# Fitting a minibinder to a bacterial DUF4304 domain

How can a small helical protein grip a surface that mixes oily side chains, charged groups and exposed backbone? The loops and strands at this site on a bacterial DUF4304 domain-containing protein pose that problem: nonpolar groups favor burial, while polar groups need partners to replace the water they lose.

Target sequence: MSAKGRELIDSALVPTHVKRPPKKPRFNYIVGFETRWHGGFFYFVAKYASPGPHASSPFFAQPFARFAYQGDGRFRLAYMRHTGQWWEIRSGIDMNEALEIVRQGGLFSP

Starting binder, 82 residues: MLEELLKVVAEEIKDYEELKEEFNSILALYRKYMYYKKKGEKAKEMREYYYDLFADYLLIFVRRNMHDDPELMSFAFIVLNQ

Backbone model:
Amino acid sequence: MSAKGRELIDSALVPTHVKRPPKKPRFNYIVGFETRWHGGFFYFVAKYASPGPHASSPFFAQPFARFAYQGDGRFRLAYMRHTGQWWEIRSGIDMNEALEIVRQGGLFSP
Amino acid sequence: MLEELLKVVAEEIKDYEELKEEFNSILALYRKYMYYKKKGEKAKEMREYYYDLFADYLLIFVRRNMHDDPELMSFAFIVLNQ
């Protein structure tokens, strides 16, 4: 899982989202990605720079996709809804399908 | 309150054409929500579907572009979950 997650980060997420830092940054921008294991879940996490004067930290982390293994090579895939709740909108999908959904973005956008 | 949130977001991004294009796509979801809201209880499922999509994408947008404004983030969370 971690090796496949790193492969997605390096081959797709970084090239798509990590650009040259703005010369006069006004808004948040992505500086990288990581993966985390926590509580039996596997997360993709975006790392943001927060250049604004009111930011509580120069960087923050945002998990944006969560995988739960359900056995037999199959996964549940969740995104963070506007309610603050992780919502599993796909289940029973194999690893490659789950990774492709994250690659495509949409509700699984960092 | 929701209309006020949308006005605040629009003002924050008014000078950034690519952000305005993304925000307009999110507003298209809001217009679909309003369309089905006017249809009444017969269209409840479609009304709720478009509201959820609108709210999900708007929060992603605000988080990505305005996370360094904690008052706006709190306002957005409260308004979208009323």

All structures and binding changes here are a computational model's predictions, not observations. Each mutant of the binder is built on, and compared with, the best design so far, called the working design.

## 1. L59Y

Problem: What happens when a leucine in the binder's helix 3 becomes tyrosine?

Solution: L59Y is expected to help, and it enters the working design. Leucine lies against target H82, whereas tyrosine also reaches R81, plausibly because its broad ring suits both flat side chains. Elsewhere, binder N65 gains a backbone hydrogen bond with target N28, binder M66 meets target F27, and binder L80 meets target H82.

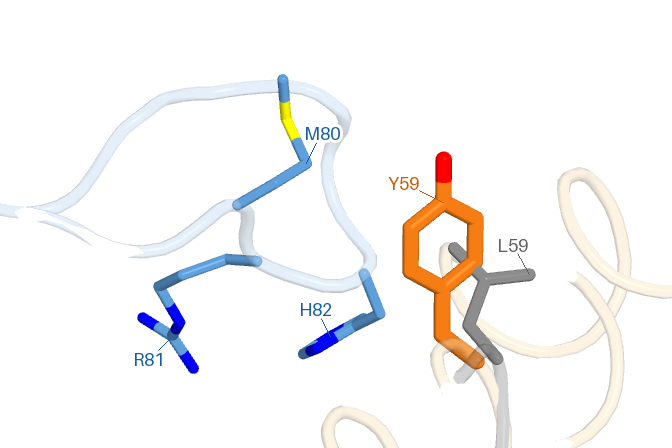
L59Y beside target M80, R81 and H82, with the old side chain gray, the new one orange and target residues blue. In every panel, a dashed line is a polar contact in that particular model; the discussion ignores those that don't recur across predictions.

## 2. H67S

Problem: How does serine compare with histidine in the loop after helix 3?

Solution: H67S outperforms the working design in silico and is kept. Histidine rests on target F60, while serine instead hydrogen-bonds to target N28. A small polar partner for that asparagine seems worth more than the ring contact.

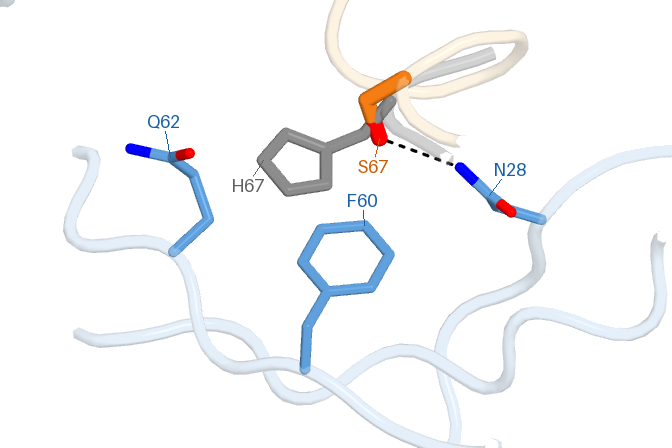
H67S with target N28, F60 and Q62.

## 3. Y59H and I60N

Problem: What if neighboring positions in helix 3 both become more polar?

Solution: The pair is expected to hurt badly. Histidine keeps contact with target H82 but not R81, and asparagine only grazes target M80 and L107, where isoleucine sat against L107. Thinner packing is a likely cause, though neither mutation can be blamed individually.

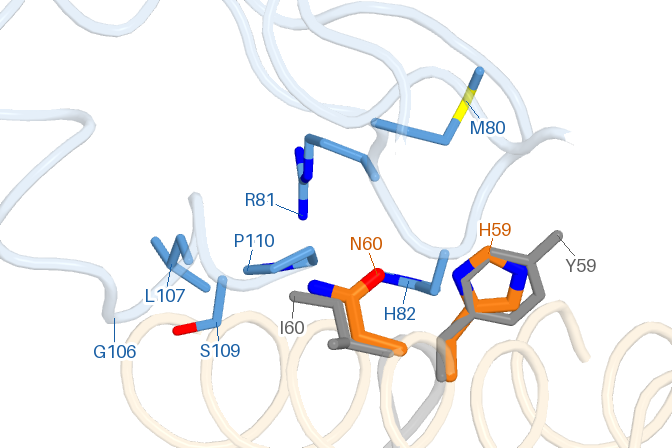
Y59H and I60N with target M80, R81, H82 and L107.

## 4. N65Y

Problem: What does a tyrosine do at the end of helix 3?

Solution: This mutant outperforms in silico, so N65Y joins L59Y and H67S. Both residues touch target F27 and share a backbone hydrogen bond with target N28. The partners are unchanged, but an aromatic ring may cover the phenylalanine better than a small amide does.

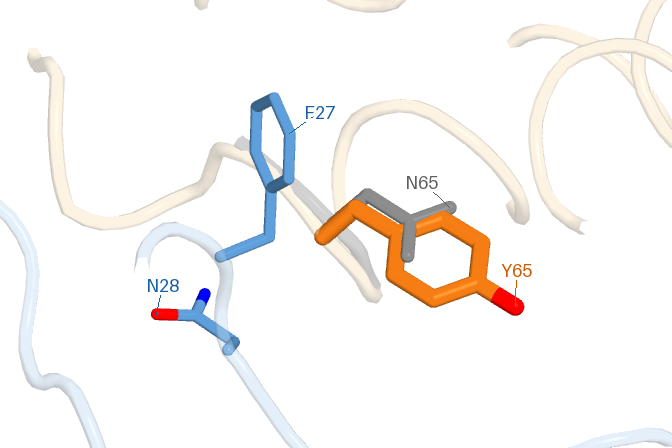
N65Y with target F27 and N28.

## 5. I60P

Problem: How does proline fare within helix 3?

Solution: I60P is expected to hurt. Isoleucine's contact with target L107 disappears, and proline finds no lasting replacement. Lacking a backbone NH, proline may also distort the helix, which could explain why binder Y65 loses its bond with target N28 and binder M66 leaves target F27.

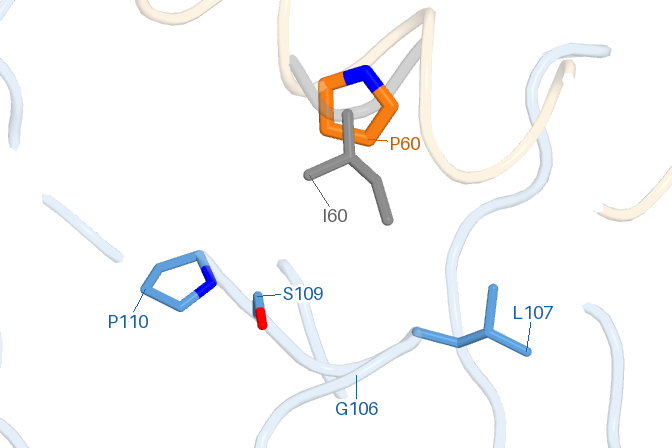
I60P with target G106, L107, S109 and P110.

## 6. D68L

Problem: What follows from trading a loop aspartate for leucine?

Solution: The mutant underperforms by a wide margin in silico. Aspartate lies against target H54 and A55, while leucine moves to R26, F27, P51 and G52. Binder R64 and Y65 both lose backbone hydrogen bonds to target N28, suggesting that the new packing pulls this segment out of position.

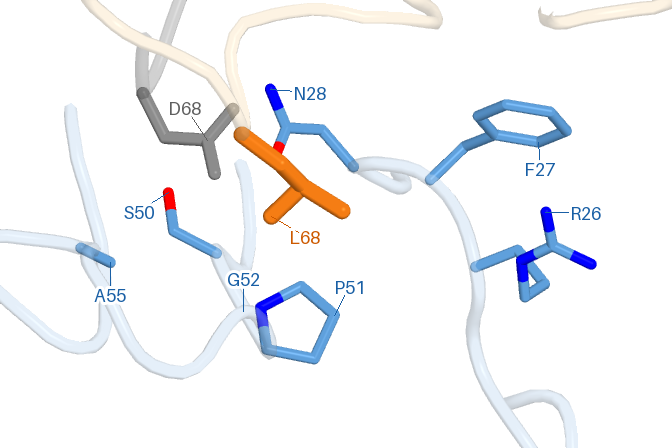
D68L with target R26, F27, P51, G52 and A55.

## 7. I60K and N81D

Problem: What about a positive charge in helix 3 together with a negative one in helix 4?

Solution: Together they are expected to hurt considerably. Lysine still lies against target L107 and adds a hydrogen bond to the S109 backbone. Aspartate loses asparagine's bond to the target H82 backbone and merely brushes T83. That loss is a suspect, but this mutant alone cannot separate the two mutations.

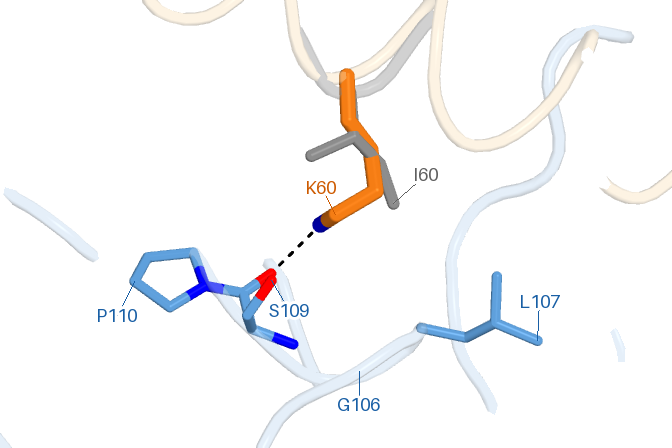
I60K with target G106, L107, S109 and P110.

## 8. R63K and R64V

Problem: How does the design respond when adjacent arginines in helix 3 become lysine and valine?

Solution: In silico, it underperforms severely. Beforehand, binder R63 touches target Q62, and binder R64 lies on target Y48 while its backbone bonds to N28. The mutant cannot be placed on the target with confidence, so its contacts offer no explanation.

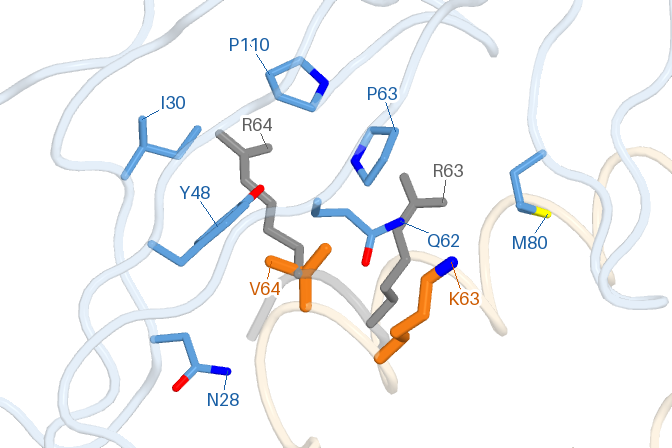
R63K and R64V with target N28, Y48, Q62 and P110.

## 9. I13M and S67M

Problem: What do methionines bring to helix 1 and the loop after helix 3?

Solution: This combination is expected to hurt a great deal. Binder position 13 stays on target F27, but position 67 swaps its hydrogen bond to target N28 for contact with F60, echoing the earlier histidine. Binder E12 also loses its salt bridge with target R26. This fits a preference for serine at 67, although I13M may contribute.

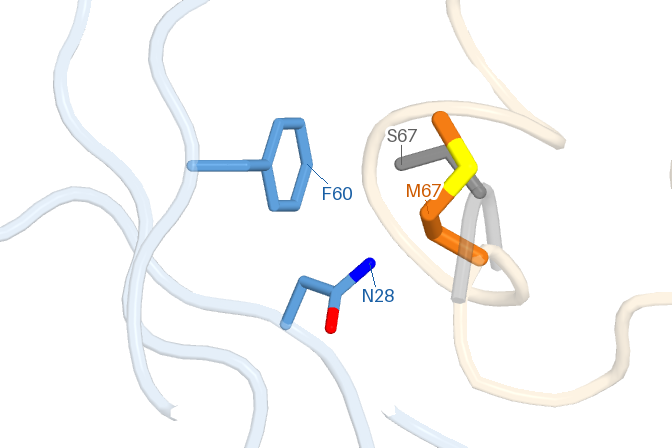
S67M with target N28 and F60.

## 10. D52N

Problem: Does the charge at position 52 in helix 3 matter?

Solution: D52N performs about the same in silico and is not adopted. A salt bridge with target R81 becomes a hydrogen bond, so a neutral polar partner appears sufficient.

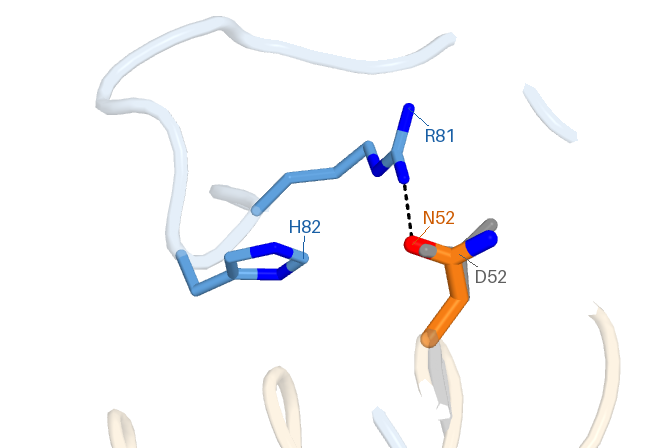
D52N with target R81 and H82.

## 11. E12F and R64A

Problem: What if charged residues in helices 1 and 3 turn nonpolar?

Solution: The mutant underperforms heavily in silico. Phenylalanine reaches target F27 but gives up glutamate's salt bridge with R26. Alanine still touches target Y48, yet the backbone bonds from binder positions 64 and 65 to target N28 vanish. Either mutation could be responsible.

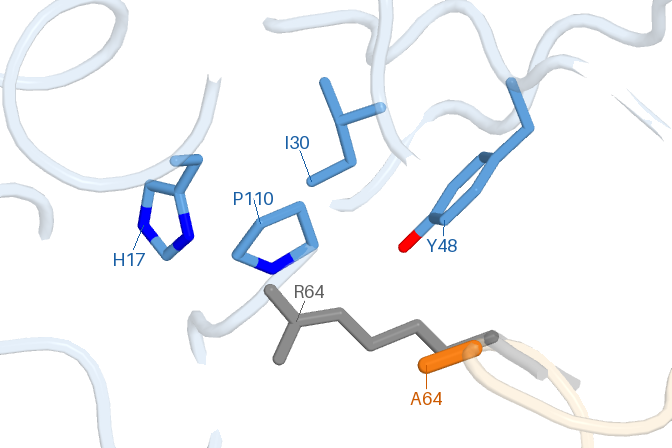
R64A with target H17, I30, Y48 and P110.

## 12. L80I

Problem: Are leucine and isoleucine interchangeable here in helix 4?

Solution: L80I is expected to hurt. Both residues touch target H82, so the contacts do not explain the difference. Isoleucine branches closer to the backbone, which may suit the helix less well.

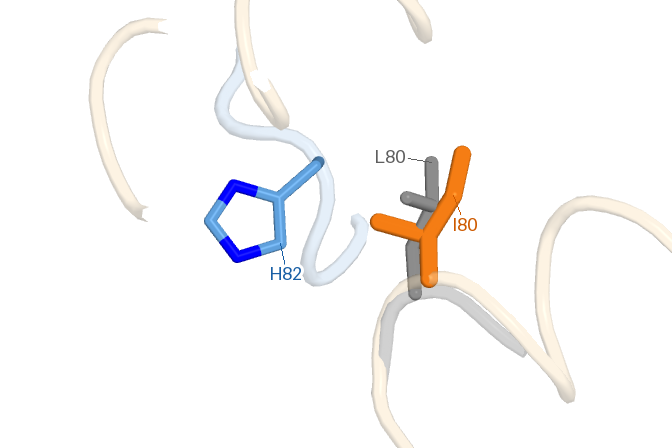
L80I with target H82.

## 13. Y57R and R64K

Problem: How do arginine at 57 and lysine at 64 fare together in helix 3?

Solution: They underperform in silico. Tyrosine covers target G106 and L107 and hydrogen-bonds to the L107 backbone, whereas arginine scarcely reaches either. Lysine preserves position 64's contacts with target N28 and Y48, so suspicion falls on Y57R, without proof.

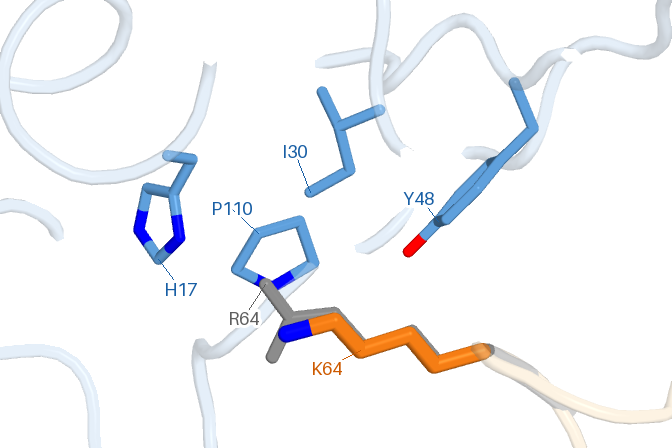
R64K with target H17, I30, Y48 and P110.

## 14. A28G

Problem: What is the effect of removing a methyl group from the binder's helix 2?

Solution: A28G is expected to make little difference, and alanine stays. Neither residue holds a contact with the target, and any added flexibility seems tolerated.

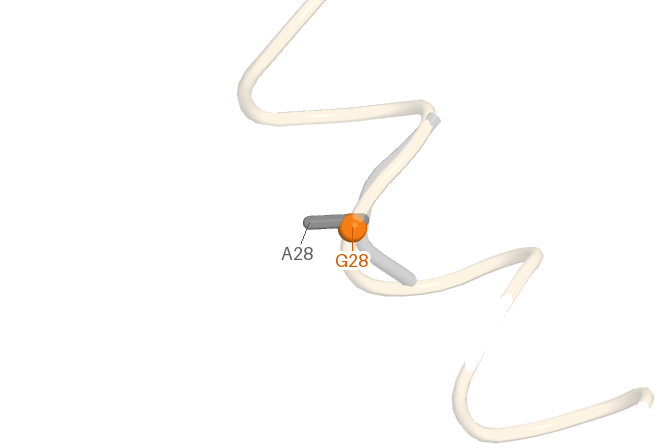
A28G, with no target residue close enough to be drawn.

## 15. I60K

Problem: What does lysine at position 60 do alone?

Solution: I60K ties with the working design in silico and is not kept. Its hydrocarbon stem apparently stands in for isoleucine against target L107, and it bonds to the S109 backbone, while binder L80 loses touch with target H82. The large setback in mutant 7 therefore points to N81D, alone or in combination.

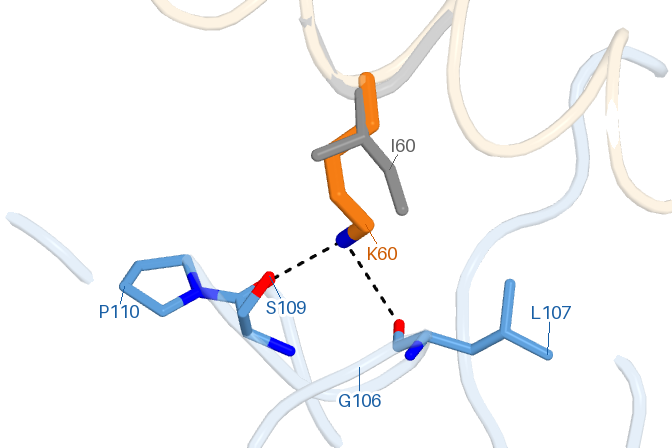
I60K with target G106, L107, S109 and P110.

## 16. D52N and A76V

Problem: What happens when D52N is paired with a valine in helix 4?

Solution: The pair is expected to help, and both mutations are kept. Asparagine hydrogen-bonds to and rests against target R81, replacing the salt bridge, while neither residue at position 76 steadily contacts the target. Binder Y59 gains contact with target M80, though some contacts elsewhere fade. Since D52N alone is neutral, A76V or the combination probably accounts for the gain, perhaps through packing within the binder.

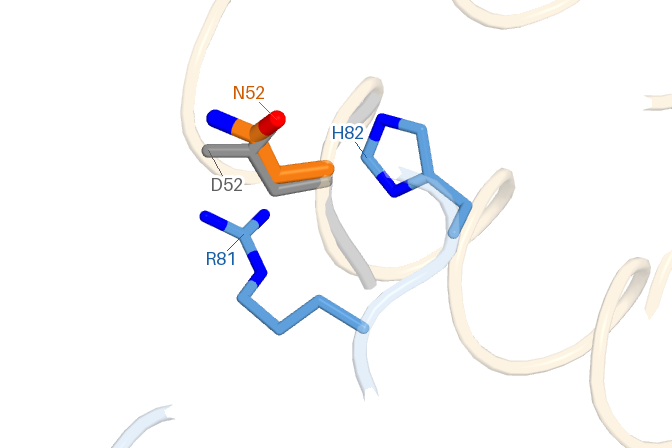
D52N with target R81 and H82.

## What this target wants from a binder

The best design carries D52N, L59Y, N65Y, H67S and A76V. It far outperforms the start in silico, and its interface is predicted with confidence.

Final binder: MLEELLKVVAEEIKDYEELKEEFNSILALYRKYMYYKKKGEKAKEMREYYYNLFADYLYIFVRRYMSDDPELMSFVFIVLNQ

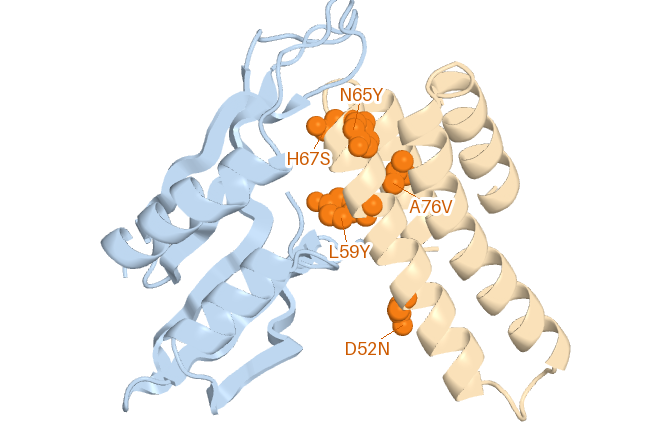
The final complex, with the target pale blue, the binder pale orange and side chains that differ from the start as orange spheres.

Around target R81 and H82, the predictions favor tyrosine at binder position 59, leucine at 80 and a polar partner, charged or neutral, at 52. Binder D56, never varied, bonds to target Y79, R81 and H82, and binder N81 bonds to the H82 backbone.

At target L107, they favor a side chain at binder position 60 with enough hydrocarbon to pack, flanked by L53 and Y57. Around target F27 and N28, they favor an aromatic ring at 65 and a small hydrogen-bonding residue at 67. Binder I13, Y16, L19 and M66 add cover for F27, while binder E12 pairs with target R26.

The predictions argue against proline at 60, leucine at 68, isoleucine at 80 and probably aspartate at 81. The binder's arginines at 63 and 64 and tyrosine at 57 are also safer retained, although they were changed only in double mutants.